Side-chain recognition between a minibinder and adenylate kinase

The target is a bacterial adenylate kinase, the enzyme that interconverts ATP and AMP with two molecules of ADP. Its binding site combines a hydrophobic patch, a glycine-rich loop and several basic side chains, and the binder is a 65-residue protein with three helices. All structures and binding outcomes described here come from computation, and none has been measured.

Target sequence: MRILFLGPQGSGKGTQAKKLHDKTGLPHLSSGDLLRQAVADGTPAGKRAKQYMEAGKLVPDDVLIAMFGERLPKPEYNGGYILDGFPRNLAQAKALDVLLSHLNQPLTHVLNLTIDDGVAMERMTGRRICSNKSCGAIYHIKTAPPKHDAICDLCGSVLMQRSDDTPEACRERLKIYHDETEPLVSYYQAKHILHVVDANADPETVFAKIAEALKLEKMSAK

Starting binder: RTEADVTRVGYELFFELSDKERERFRIDDPDEDMLAEVGRLLREEFPEFSEDQLAEIERLFYESI

Modelled complex:
């Protein structure tokens, strides 16, 4: 199985990708980790990316695609994988599909985690972080509360809300996500590999829906 | 300072967030929480930029990683 997760901030996309990795053993590949590792390893694409970053320029899509082209042929990905964080728009999705077609490794499933904007807002604005920078534990006032109000379970420091978790900042990020993701969802729907997953529930309930959607597709895709 | 400086510091901050820092961001979506922390730190580092400028730079940065 070759799986892509889509979902806005607050959807629990990364949590679900980790649960799926734990259940299936499929390697979890995030675009951020790919970039960090390629730069650290000094691969051809990693060296190109470093030049852009040091110049204060955005790493272009063709460099990111080259990083996938260096990584995905490795034996650890022969059995499939879980993608997270890329593609984020239609141009990236089309470029990725060109690469994957060349590798004979098409995506088999796209999991679109959907949540109400109000739920996403609550999840983002309810975040709390440990004020001790060497600890940095993260909590949520409803879904992952500390044992003692406003106190870190790990180090006992005061918990605080990030200044960019304001409703206005979170609302703008959600708007941009919806504007950029609609063409991407339509693209994968037309390929008949899209699965809509209602993520308004608790993580275990959402994962049960994911596991159910994939069981039939795992049997047919492999 | 320029928009290129904001972008360069954004990558530096993102790379300085280690596996230890990712374990630290464990509640919801670790990469999303890391990206939100980078955005917060950029606003602290570049107070001379308007919110409109930072939001646009941050948006494009998030698409590049």
């Amino acid at each position: 199985m070759r799986i892509l997760f889509l979902g806005p901030q607050g959807s629990g996309k990364g949590t679900q990708a980790k649960k799926l990795h734990d259940k299936t053993g499929l390697p979890h590949l995030s675009s951020g980790d790919l970039l960090r590792q390629a730069v650290a390893d000094g691969t051809p694409a990693g060296k190109r990316a470093k030049q852009y970053m040091e110049a204060g320029k955005l790493v272009p899509d063709d460099v990111l695609i080259a990083m996938f082209g260096e990584r995905l042929p490795k034996p650890e990905y022969n059995g499939g994988y879980i993608l997270d964080g890329f593609p984020r728009n239609l141009a990236q999705a089309k470029a990725l599909d060109v690469l994957l077609s060349h590798l004979n490794q098409p995506l088999t499933h796209v999991l679109n985690l959907t949540i109400d904007d109000g739920v996403a807002m609550e999840r983002m604005t309810g975040r709390r972080i440990c004020s001790n920078k060497s600890c940095g534990a993260i909590y949520h006032i409803k879904t992952a509360p500390p044992k003692h109000d406003a106190i870190c379970d790990l180090c006992g420091s005061v918990l605080m809300q990030r200044s960019d978790d304001t409703p206005e900042a979170c609302r703008e990020r959600l708007k941009i996500y919806h504007d950029e993701t609609e063409p991407l969802v339509s693209y994968y729907q037309a390929k008949h590999i899209l699965h809509v997953v209602d993520a308004n529930a608790d993580p275990e309930t959402v994962f049960a829906k994911i596991a159910e959607a994939l069981k039939l597709e795992k049997m047919s895709a492999k | 300072r320029t928009e290129a400086d904001v972008t360069r510091v954004g990558y530096e901050l993102f790379f300085e967030l280690s596996d230890k820092e990712r374990e630290r961001f464990r509640i919801d979506d670790p990469d999303e929480d890391m990206l939100a922390e980078v955005g917060r730190l950029l606003r602290e580092e570049f107070p001379e930029f308007s919110e409109d400028q930072l939001a646009e730079i941050e948006r494009l940065f998030y698409e590049s990683i």

Initially, binder helix 1 rests Y11 and F15 on the patch formed by target L35, V39, M53, L58 and V59. The following loop and helix 2 bring acidic residues to target K13 and R127, while helix 3 touches target L58, R88 and Q92. Each variant is compared with the parent sequence, meaning the best design up to that point.

For E63->F, in helix 3, the predicted effect is positive. The glutamate sits near the like charge of target E180. Phenylalanine keeps the backbone hydrogen bond to target Q92 and lies against R88, N89 and E180, probably replacing repulsion with useful packing. The mutation is carried forward.

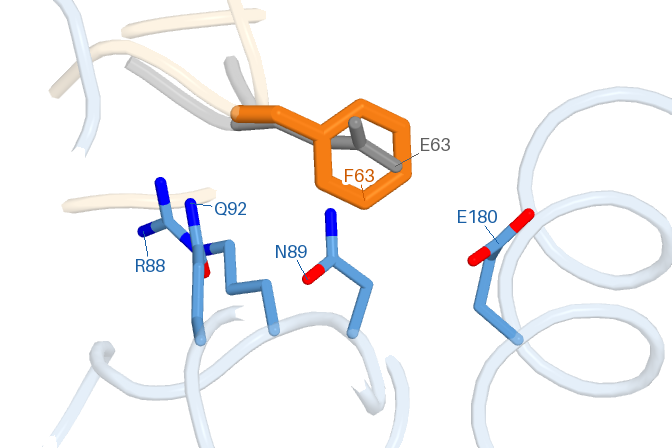
E63->F beside target R88, N89, Q92 and E180, with the old side chain gray, the new one orange and target residues blue. Throughout, dashed lines are the polar contacts of just the one model drawn; the text follows the consensus of the predictions, so the two can differ.

With S18->M, in helix 1, predicted affinity increases. Serine hydrogen-bonds to target R36, whereas methionine rests against both D33 and R36 of the target. The added surface seems to outweigh the lost bond, and M18 joins the parent sequence.

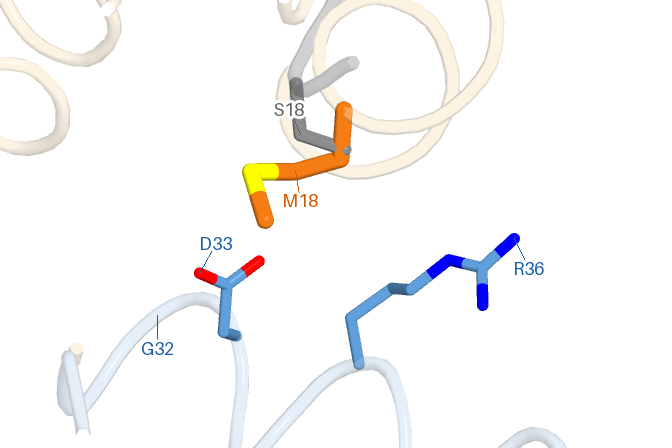
S18->M with target G32, D33 and R36.

The variant T7->I/F25->I/E32->D leaves computed binding about the same. In helix 1, I7 touches target G56, K57 and L58 as threonine does, and in helix 2, D32 preserves the salt bridges to target K13 and R88. Loop residue 25 trades a marginal contact with target R162 for packing against I138. The interactions are largely conserved, and the parent sequence stays.

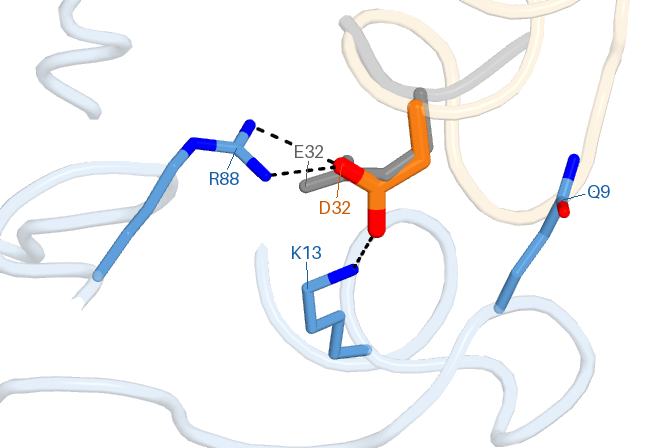
E32->D with target Q9, K13 and R88.

D31->E, in helix 2, is predicted to be advantageous. Aspartate hydrogen-bonds to target S30; glutamate instead bonds to target S31 and the backbone of G32, and forms a salt bridge with R88. The extra methylene plausibly gives the carboxylate a better reach. E31 is retained.

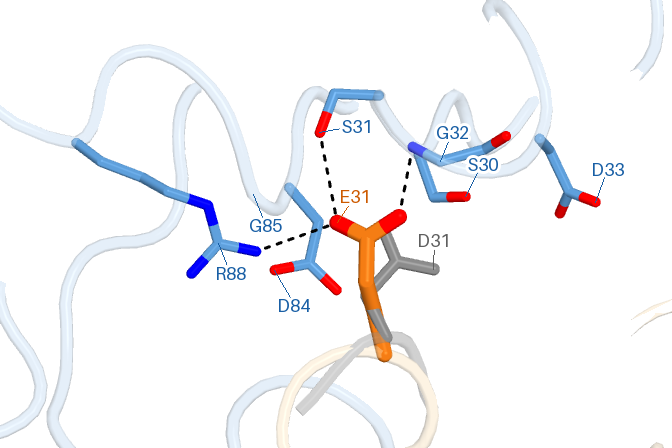
D31->E with target S30, S31, G32 and R88.

With F15->E, in helix 1, computed binding goes down. The phenyl ring nestles among target L35, R36, V39 and M53, but glutamate finds no lasting partner. Despite the nearby arginine, this mostly nonpolar surface appears unsuited to a charge.

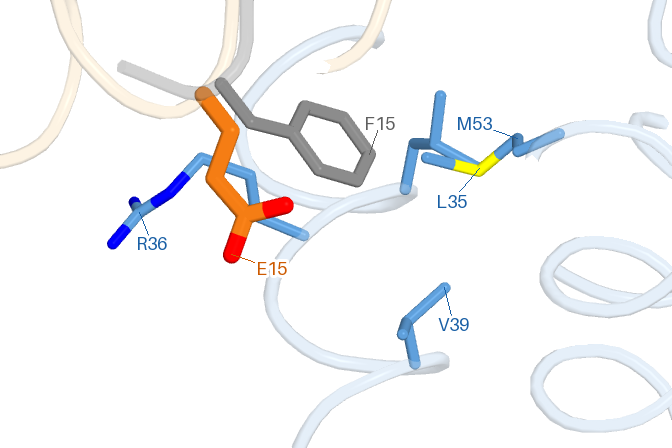
F15->E with target L35, R36, V39 and M53.

For F15->Y, the predicted effect is negative. Tyrosine still meets target L35, R36 and M53 but loses V39. An aromatic ring alone seems insufficient, perhaps because the hydroxyl disturbs its fit against the patch. F15 stays.

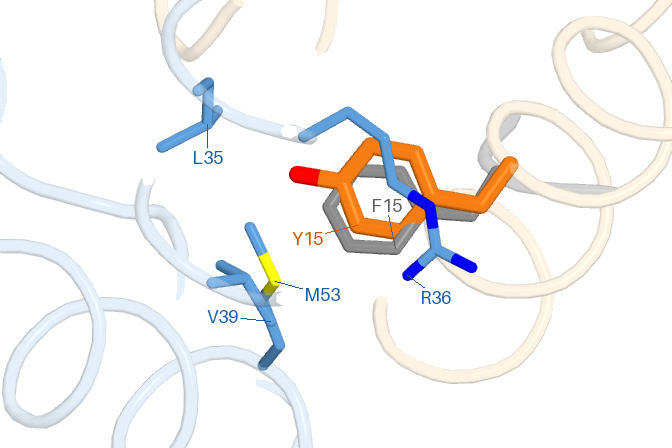
F15->Y with target L35, R36, V39 and M53.

R8->Q/E21->L/R22->T, all in helix 1, is predicted to be damaging. Q8 only grazes target E54, against which arginine packs, and T22 loses the salt bridge to target D33. Position 21 gives up just a faint contact with target K133. Either arginine could account for the decline, but their effects are not separated.

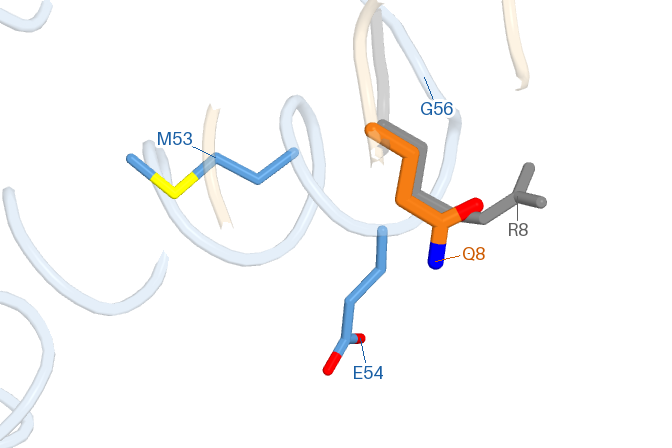
R8->Q with target M53, E54 and G56.

With S64->L, in helix 3, predicted affinity decreases sharply. Leucine keeps serine's contact with target L58 and adds one with target L64, so the contacts do not explain the loss. One possibility is that the larger side chain strains the seating of the helix.

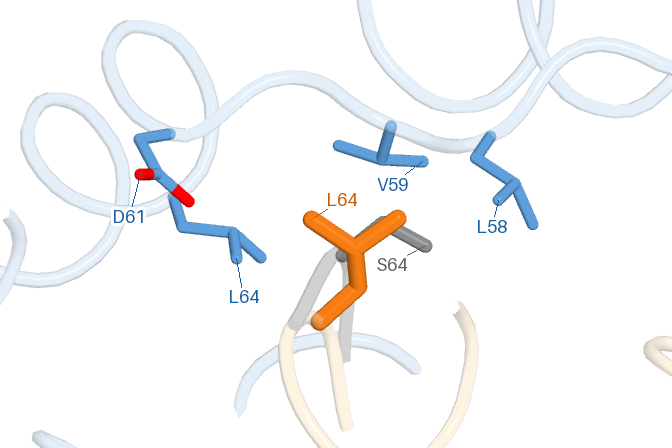
S64->L with target L58, V59, D61 and L64.

E23->Y/D29->S/E37->N lowers computed binding. In the binder loop, D29 accepts hydrogen bonds from the backbone of target G10, G12 and K13 and pairs with the K13 charge, much as a phosphate might. Serine loses this network. Position 23 stays marginal, while N37 replaces a like-charge approach to target D164 with a backbone hydrogen bond. Losing D29 is a likely cause, although the salt bridge from binder R22 also disappears.

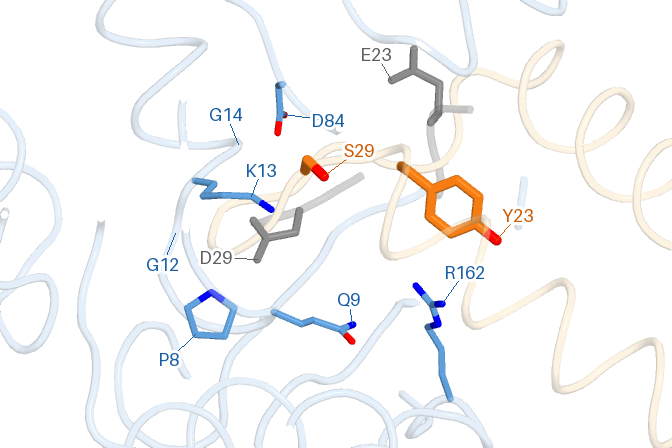
D29->S and E23->Y with target residues including G12, K13, G14, D84 and R162.

The loop mutation F25->E has a negative predicted effect. Phenylalanine leans on target R162, whereas glutamate makes no stable contact despite its complementary charge. Together with the earlier tolerated variant containing I25, this suggests a preference for nonpolar bulk.

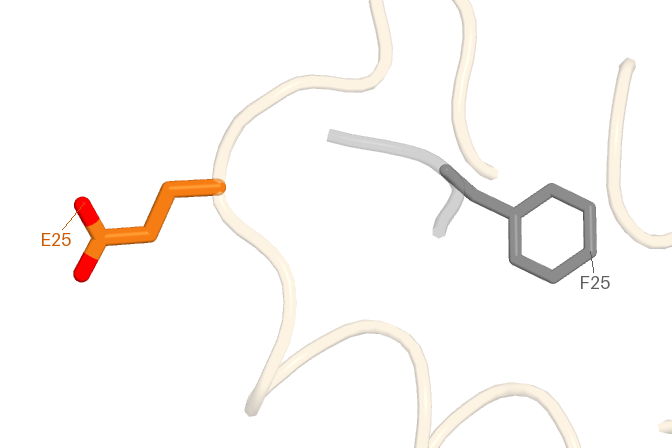
F25->E, with the old binder laid onto the new pose and no target residue near enough to draw.

With S64->D, computed binding goes down. Aspartate maintains contact with target L58 and gains a hydrogen bond to the V59 backbone, but it approaches the negative charge of target D61. Taken with the leucine result, this points to a position best filled by something small and neutral.

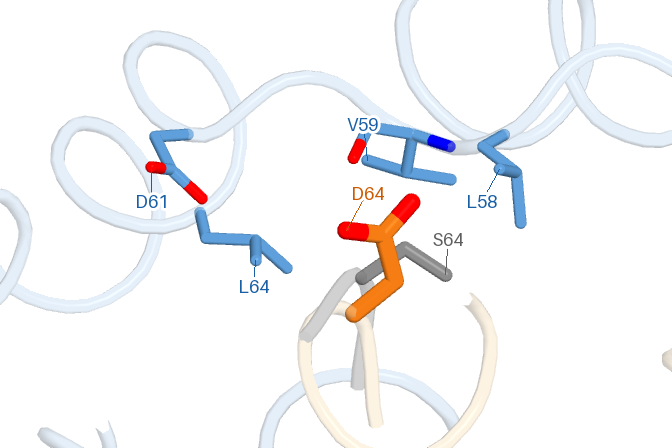
S64->D with target L58, V59, D61 and L64.

F63->E, which restores the starting residue, is predicted to be damaging. Glutamate hydrogen-bonds to target N89, but it gives up the ring's packing and again faces target E180. This agrees with the forward mutation, and F63 remains.

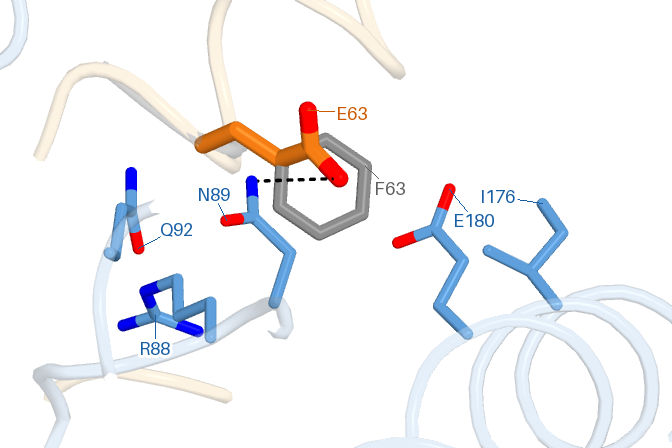
F63->E with target R88, N89, Q92, I176 and E180.

For E31->P, predicted affinity decreases. The hydrogen bonds to target S31 and G32 and the salt bridge to R88 vanish, leaving proline only brushing target D84 and R88. Proline has no polar side-chain group to offer, and its ring may also distort helix 2.

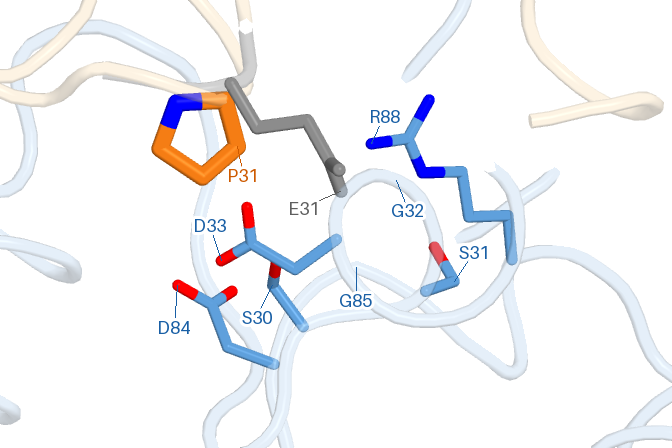
E31->P with target S31, G32, D84 and R88.

R8->L/E21->Q/D29->N has a strongly negative predicted effect. The variant cannot be placed reliably on the target, so its contacts are unknown. In the parent sequence, R8 lies against target E54, E21 hardly reaches target K133, and D29 engages the glycine-rich loop. Neutralizing D29 may contribute, but no single mutation can be blamed.

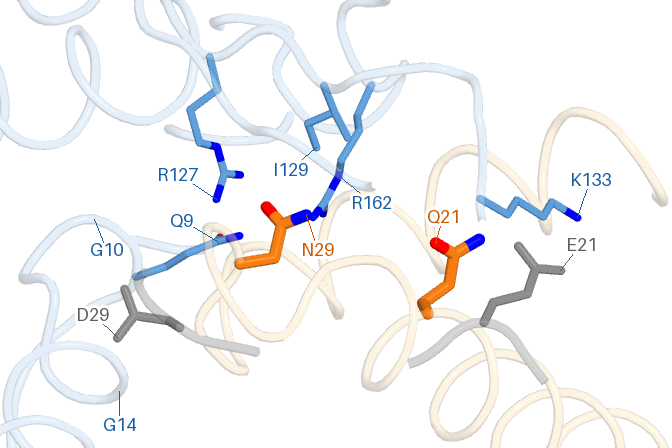
D29->N and E21->Q, with the variant laid onto the earlier design's pose, beside target residues including Q9, G10, G14 and K133.

With M18->S/D19->E/F61->L, computed binding falls. S18 loses methionine's packing against target G32, D33 and R36, and E19 fails to keep aspartate's salt bridge to R36. In helix 3, L61 still touches target L58, so the helix 1 losses offer the likelier explanation.

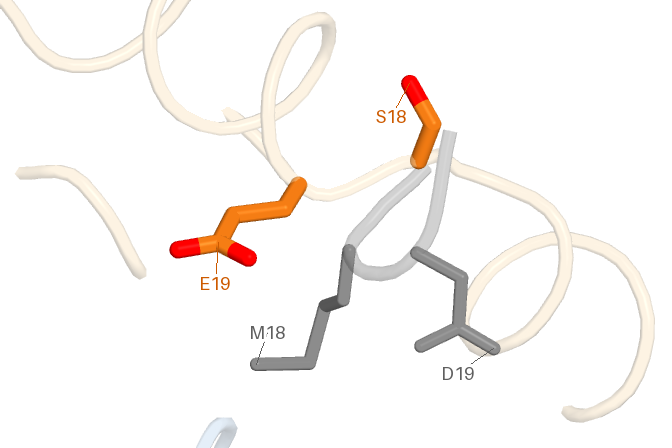
M18->S and D19->E, with the old binder laid onto the new pose and no target residue near enough to draw.

D29->L decreases predicted affinity. Leucine abandons target G10, G12 and K13 for I138, and the neighboring binder D28 loses its backbone hydrogen bonds to target G14 and T15. This single mutation supports the inference that a carboxylate at position 29 anchors the binder loop.

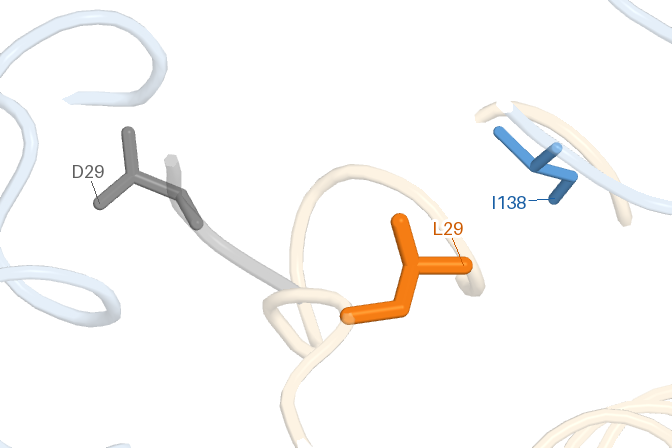
D29->L with target I138, the old binder laid onto the new pose.

With I27->G/L35->I/F61->L, computed binding goes up. G27 gives up most of the loop's contact with target I138, residue 35 in helix 2 remains at the fringe of target R88, and L61 keeps the contact with target L58. Nearby, binder D28 gains packing against target G12 and bonds to T15 through its side chain rather than its backbone. Glycine may let the loop settle, although its contribution is not isolated. All three mutations are kept.

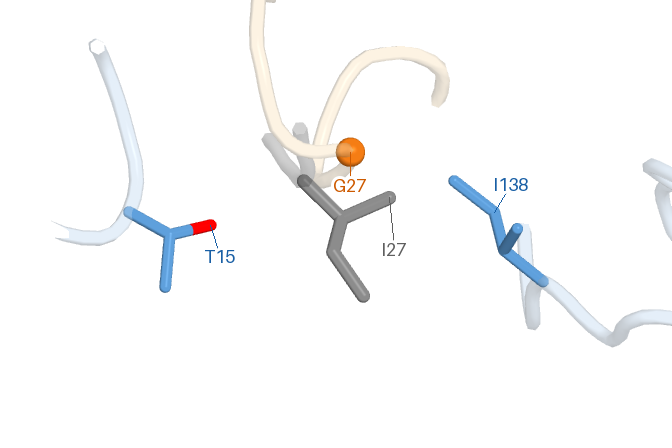
I27->G with target T15 and I138.

The best design overall carries S18->M/I27->G/D31->E/L35->I/F61->L/E63->F. Its predicted binding is far better than that of the starting binder, and its interface is modelled with confidence.

Final binder: RTEADVTRVGYELFFELMDKERERFRGDDPEEDMIAEVGRLLREEFPEFSEDQLAEIERLLYFSI

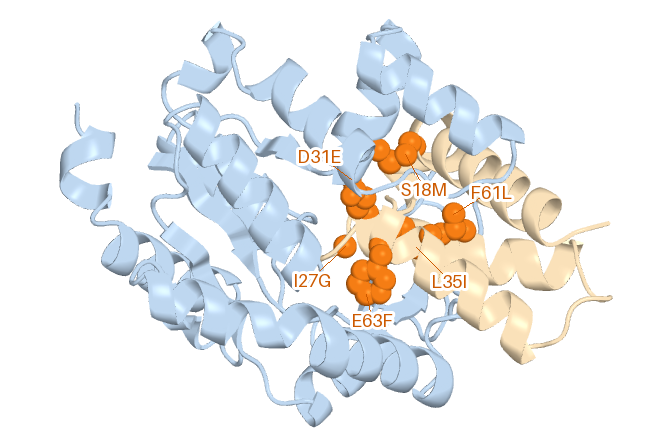
The whole final complex, with the target pale blue, the binder pale orange and side chains that differ from the start as orange spheres.

The predictions favor a binder that places acidic residues between two packing surfaces. On helix 1, Y11 and F15 cover the hydrophobic patch, with phenylalanine preferred to tyrosine or glutamate at position 15. M18 lies across target D33 and R36, flanked by salt bridges from binder D19 and R22. On helix 3, L60 and L61 meet target L58, and phenylalanine at position 63 suits the surface around target R88, N89 and E180.

Between these helices, the predictions favor nonpolar bulk at position 25, aspartate at 29 for the glycine-rich loop and target K13, and an acid at 32. Glutamate is preferred at 31, where in the final complex it hydrogen-bonds to target S30 and the backbone of G32 and D33, though it no longer pairs with R88. The changes to avoid, by these predictions, are removing the carboxylate at 29, placing proline at 31, putting an acid at 15, 25 or 63, and replacing the small serine at 64 with a bulky or acidic residue.